Side-chain replacements in a minibinder against a Bacillaceae phosphohydrolase

The site on this Bacillaceae phosphohydrolase poses a mixed chemical problem. Its helices and loops set nonpolar side chains among acids, amides and hydroxyls, so a binder has to cover greasy surface without leaving polar groups stranded.

Target sequence: MNSVDKAIQFAACAHEGQYRKGTDIPYITHPFTVSMMLQKEGATVEQVVAGLLHDTVEDTDVTYSIVEKEFGEEIGNLVRACSESDKSASWEERKQETILKMKHVDEKAIPIILADKIHNLSSSYQDYLVVGDRIWDRFNRGKDQQQWYYESLVQAMKERGVQGSLFDEFAELVKNMFS

Starting binder, 70 residues: SLEPESIRTLAKAFGSRLESLRGKVGPDPARRAQYESVERKLAELRAAPVEKQPALFQDFVDSFLDYLMS

Predicted structure:
Amino acid sequence: MNSVDKAIQFAACAHEGQYRKGTDIPYITHPFTVSMMLQKEGATVEQVVAGLLHDTVEDTDVTYSIVEKEFGEEIGNLVRACSESDKSASWEERKQETILKMKHVDEKAIPIILADKIHNLSSSYQDYLVVGDRIWDRFNRGKDQQQWYYESLVQAMKERGVQGSLFDEFAELVKNMFS
Amino acid sequence: SLEPESIRTLAKAFGSRLESLRGKVGPDPARRAQYESVERKLAELRAAPVEKQPALFQDFVDSFLDYLMS
């Protein structure tokens, strides 16, 4: 079994019974979409696999030790780079950590983080086109805090010198959503 | 290429995603045609012999991602 197939089965098992928030959509569709976005952009196999696995530690009982054992240290480090360190912290604390880490995060993780944010925000943007500002009723935080988070993330990536088609797509999506 | 079990797992998951969008397609004829094209590709994948499924799965996913990102 090649590493991509192994990662699909591993992630599908780890996310079994999980759904996208407020829906009956199986959670595995998210990491697979992230991995396909990465493949389309010419990412390495390690980045594609890490994209498939990027929420397994954060959202399931999978540990970094298990990921490293099954997929190796490089993939484990990429998954760690994409994960929040403390899910019990407040929304603001978790998002501030993500913004600040853009300054030092492994450059190889940046496309994975971009694909993840693009997929999540594009899903919200499609809903916004249908329901307008009522989209914000779905979040514990309103439009202003969501805008702060995404605009701060774009700015942090600019200051880091992030470039390329994924970044351009992300920046445009943020602009369209909040302007 | 993906193994048959991976294709089955993902096709089931993405089929659920596609179904959840049916009521959200809206009145634009071009948008509706695009959605219906994705539905036809999923149906073709489900009807196909195993040896054809990897290419049909890739075609289905590419079409679905284009729909989601447009």

All structures and outcomes here are computational predictions rather than laboratory measurements. Each candidate is built on the running best and compared with it.

Candidate 1. Binder alanine 13 to serine adds a hydroxyl in helix 1, where the methyl group rests on target Pro26. The predicted effect is strongly negative. No reliable pose emerges, but a plausible cost is pulling a polar group out of water to face the nonpolar proline ring.

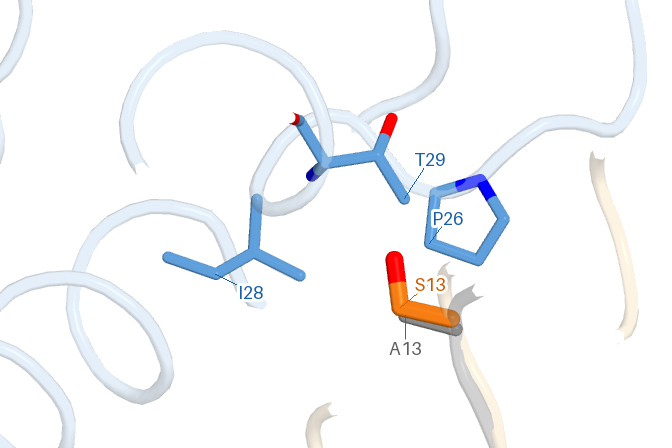
Alanine 13 (gray) to serine (orange), overlaid on the earlier pose, with target Pro26, Ile28 and Thr29 in blue. Dashes in these pictures mark polar contacts in a single prediction; a bond that most other predictions lack is treated as absent in the text.

Candidate 2. Serine 6 to histidine replaces a helix 1 residue that hydrogen-bonds to target Asp5 and Gln9. This is expected to reduce affinity. The new contacts are uncertain, though the ring probably cannot reproduce the geometry of the short hydroxyl.

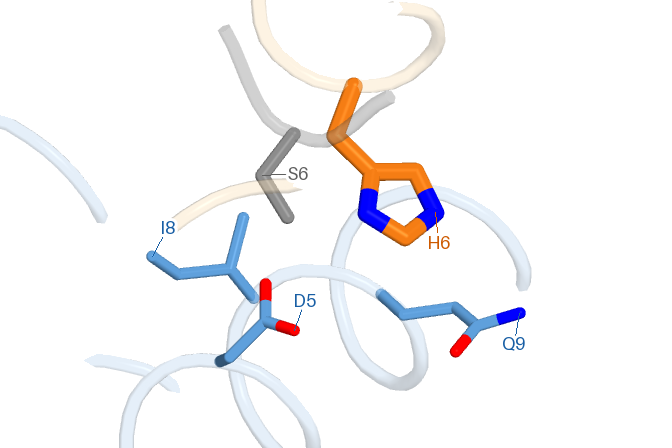
Serine 6 to histidine, beside target Asp5, Ile8 and Gln9.

Candidate 3. Glutamine 58 to asparagine shortens a helix 3 side chain that grazes target Met36. The replacement is predicted to be tolerated, without gain, and is not kept. Asn58 has no consistent partner, suggesting that the position is peripheral.

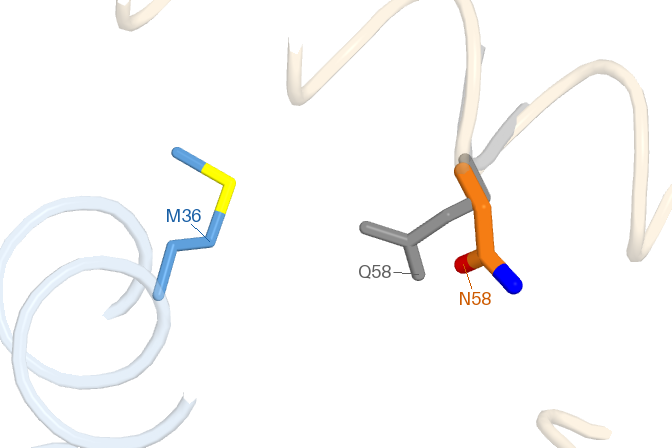
Glutamine 58 to asparagine, near target Met36.

Candidate 4. Leucine 2 to alanine trims a residue in the binder's N-terminal loop that lies against target Ile8. The change is predicted to destabilize the complex. The binder's placement becomes uncertain, perhaps because a methyl is too short to cover Ile8.

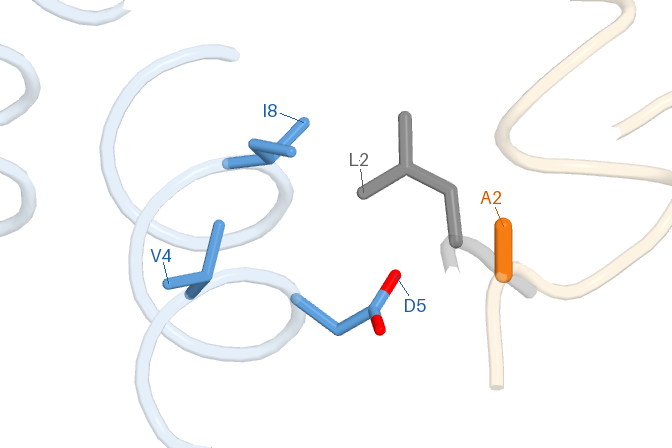
Leucine 2 to alanine, overlaid on the earlier pose by target Val4, Asp5 and Ile8.

Candidate 5. Alanine 13 to phenylalanine brings an aromatic ring to the contact with target Pro26. It is predicted to be severely damaging, and yields no dependable pose. The space that accommodates a methyl is probably too tight for a ring.

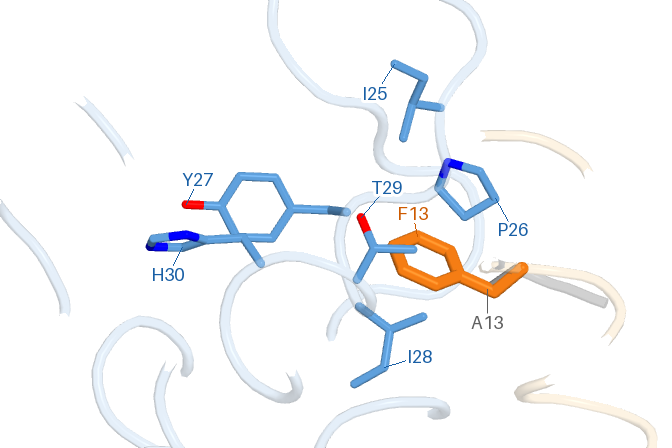
Alanine 13 to phenylalanine, overlaid on the earlier pose by target Ile25 through His30.

Candidate 6. Leucine 10 to phenylalanine enlarges a helix 1 side chain seated against target Ile8 and Phe32. Here the predicted effect is negative. With no trustworthy structure to inspect, one can only suspect that the rigid ring fits this patch less well than an aliphatic chain.

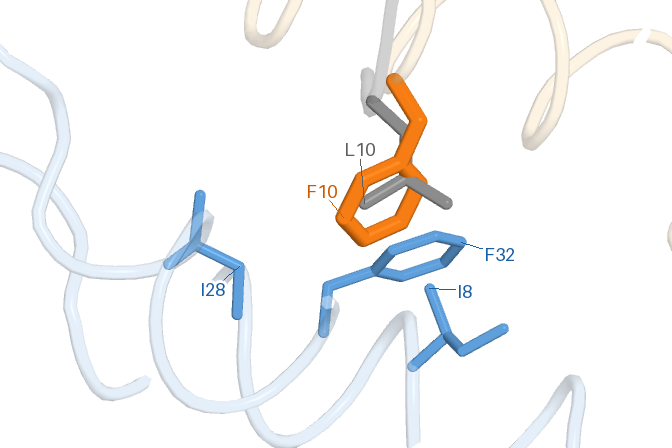
Leucine 10 to phenylalanine, with target Ile8, Ile28 and Phe32.

Candidate 7. Alanine 13 to isoleucine puts a branched hydrocarbon where the methyl meets target Pro26. This is expected to reduce affinity, though less drastically than serine or phenylalanine. The pose is unresolved, but together these replacements suggest a need for something both small and nonpolar.

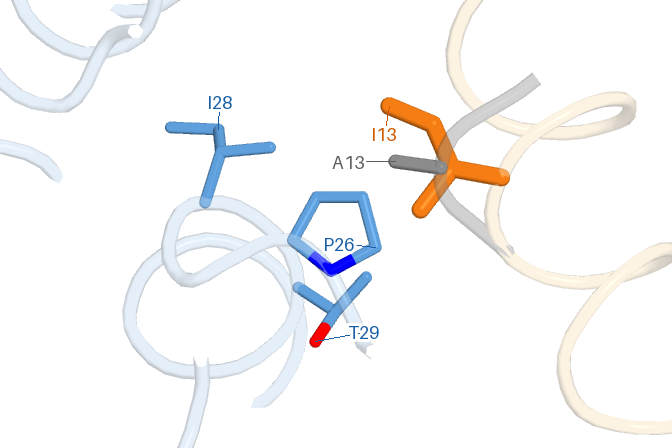
Alanine 13 to isoleucine, with target Pro26, Ile28 and Thr29.

Candidate 8. Glutamate 3 to tyrosine comes with threonine 9 to glycine. Binder Glu3, in the loop, lies against target Asp5 and hydrogen-bonds to it through the backbone despite their like charges, while Thr9 in helix 1 brushes target Gln9 and Ala12. The pair is predicted to destabilize the complex greatly, and no clear pose remains. Glycine may loosen the helix, but the loss cannot be assigned to either replacement.

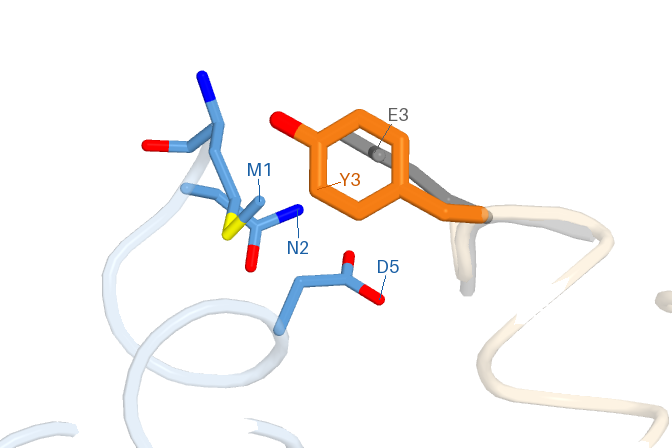
Glutamate 3 to tyrosine, overlaid on the earlier pose by target Met1, Asn2 and Asp5.

Candidate 9. Aspartate 62 to phenylalanine replaces a helix 3 acid that only just reaches target Met36. The predicted effect is neutral, so the starting design remains the running best. Phe62 does settle against Met36, but extra contact at this position apparently adds little.

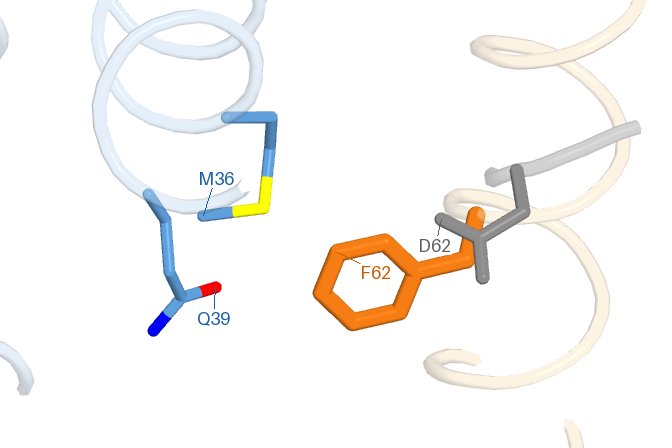
Aspartate 62 to phenylalanine, near target Met36 and Gln39.

Candidate 10. Leucine 10 to isoleucine is paired with valine 61 to phenylalanine. Binder Leu10 touches target Ile8 and Phe32, and Val61 in helix 3 touches target Phe32 and Met36. The combination is predicted to be advantageous, and both replacements are carried forward. The new residues keep the same partners, which suggests a closer nonpolar fit around Phe32, although their separate contributions are unknown.

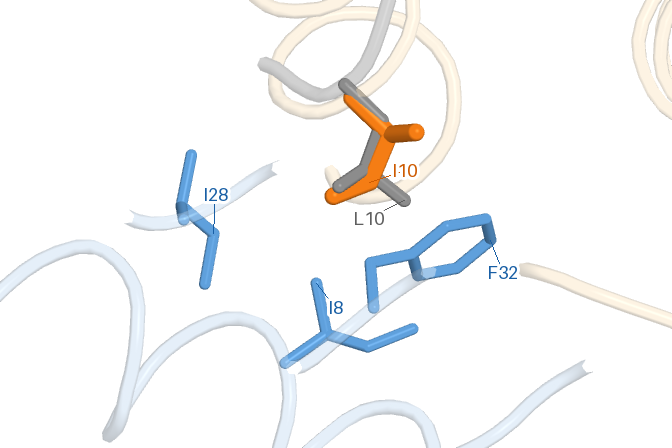
Leucine 10 to isoleucine, with target Ile8, Ile28 and Phe32.

Candidate 11. Serine 6 to glutamine accompanies alanine 13 to histidine. Binder Ser6 hydrogen-bonds to target Asp5 and Gln9 and now also touches Ile8, while Ala13 sits on target Pro26. The pair is expected to reduce affinity sharply. No reliable contacts can be read, but both replacements add bulk where earlier candidates suggest little room, so either could be responsible.

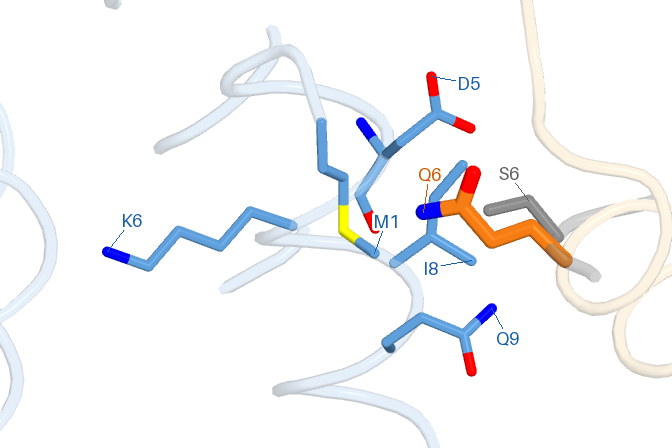
Serine 6 to glutamine, overlaid on the earlier pose by target Asp5, Ile8 and Gln9.

Candidate 12. Lysine 24 to glutamine neutralizes a helix 1 residue that forms a salt bridge with target Asp127. The predicted effect is positive, and this becomes the running best. Gln24 makes no persistent contact with the target, so the contacts do not explain the gain. Exposed salt bridges often contribute little, since water already serves both partners well.

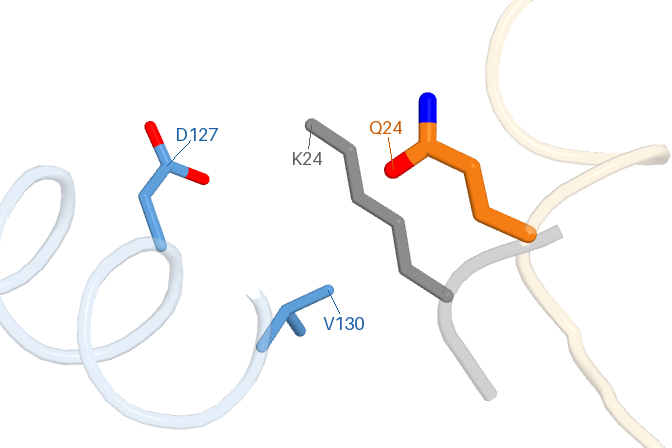
Lysine 24 to glutamine, near target Asp127 and Val130.

Candidate 13. Phenylalanine 14 to serine exchanges a helix 1 ring lying on target Thr29 and Phe32 for a small polar group. The replacement is predicted to be highly damaging. Ser14 scarcely reaches Thr29, and binder Leu2 also loses contact with target Ile8. The ring probably acts as an anchor that helps position the binder's N-terminal region.

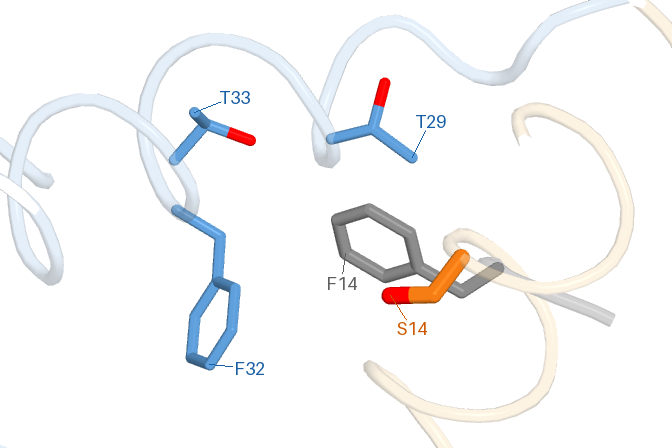
Phenylalanine 14 to serine, with target Thr29, Phe32 and Thr33.

Candidate 14. Leucine 2 to asparagine is combined with serine 20 to phenylalanine. Binder Leu2 covers target Ile8 and Phe32, and Ser20 in helix 1 skims target Asp24 and Ile25. Together they are predicted to destabilize the complex. Phe20 lies on target Thr23 and Ile25, but Asn2 merely brushes Asp5. Binder Glu3 and Thr9 lose hydrogen bonds to target Asp5 and Gln9, respectively, while binder Ser1 gains one to Asp5, and Leu68 takes over from Met69 against target Ser122. Losing the leucine may outweigh the new contacts, in keeping with candidate 4, though neither replacement is tested alone.

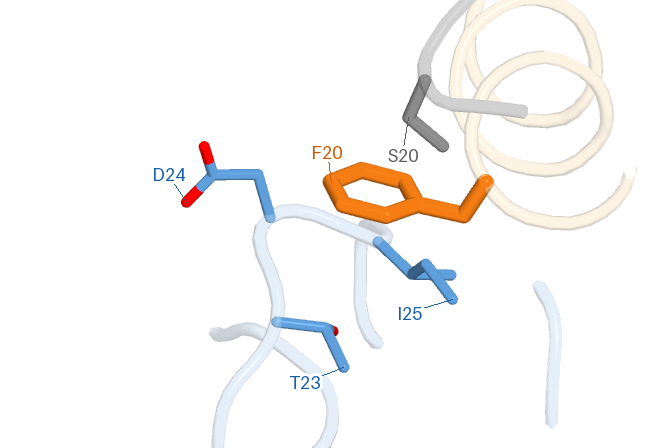
Serine 20 to phenylalanine, beside target Thr23, Asp24 and Ile25.

Candidate 15. Leucine 2 to glutamate and serine 6 to tyrosine alter both the nonpolar contact with target Ile8 and Phe32 and the residue that hydrogen-bonds to target Asp5 and Gln9. The predicted effect is strongly negative, with no well-defined pose. A charge against nonpolar surface and a bulky ring in place of serine are both plausible liabilities.

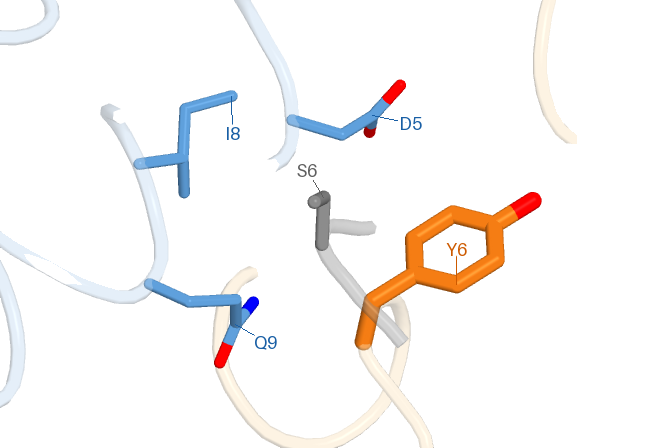
Serine 6 to tyrosine, overlaid on the earlier pose by target Asp5, Ile8 and Gln9.

Candidate 16. Arginine 17 to glutamate reverses the charge of a helix 1 residue that leans on target Ile25. It is expected to enhance affinity substantially, and is kept. Glu17 retains the Ile25 contact and also touches and hydrogen-bonds to target Thr29. Elsewhere, binder Ser20 closes onto Ile25 and binder Asp66 gains a salt bridge with target Lys40. A shorter side chain that can accept a hydrogen bond from threonine may let the whole binder seat better.

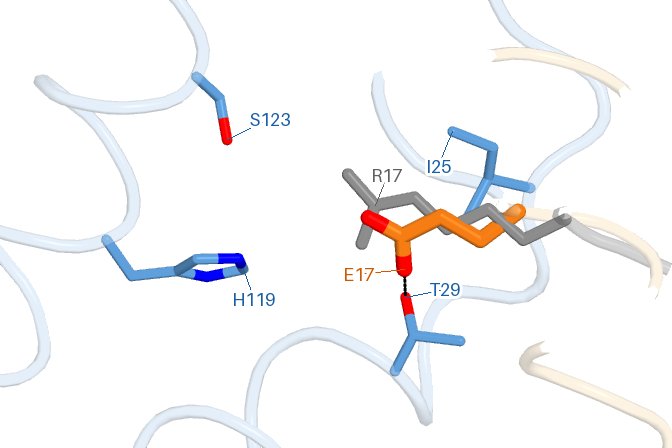
Arginine 17 to glutamate, with target Ile25, Thr29, His119 and Ser123.

Candidate 16 is the best overall and is predicted to be far better than the start. It carries leucine 10 to isoleucine, arginine 17 to glutamate, lysine 24 to glutamine and valine 61 to phenylalanine.

Final sequence: SLEPESIRTIAKAFGSELESLRGQVGPDPARRAQYESVERKLAELRAAPVEKQPALFQDFFDSFLDYLMS

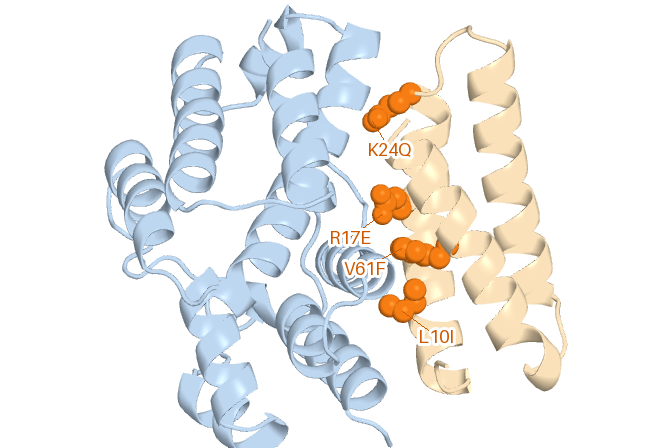
The final complex, with the target pale blue, the binder pale orange and side chains that differ from the start as orange spheres.

The predictions favor a binder that surrounds target Phe32 and the nearby Ile8 and Met36 with nonpolar side chains, here Leu2, Ile10, Phe14, Phe57 and Phe61. Shape appears to matter: phenylalanine suits position 14 but not 10, and Ile10 and Phe61 are supported only as a pair. Two binder positions do best with small residues, alanine at 13 against target Pro26 and serine at 6 bonding to target Asp5 and Gln9. At position 17, glutamate reaching target Thr29 is much preferred to arginine.

The predictions argue against adding bulk at binder position 6 or 13, putting a hydroxyl at 13, or giving up the large nonpolar side chains at 2 and 14. The margins are more forgiving: the replacements at 58 and 62 make little difference, and position 24 does better with a neutral glutamine than with a lysine bridged to target Asp127.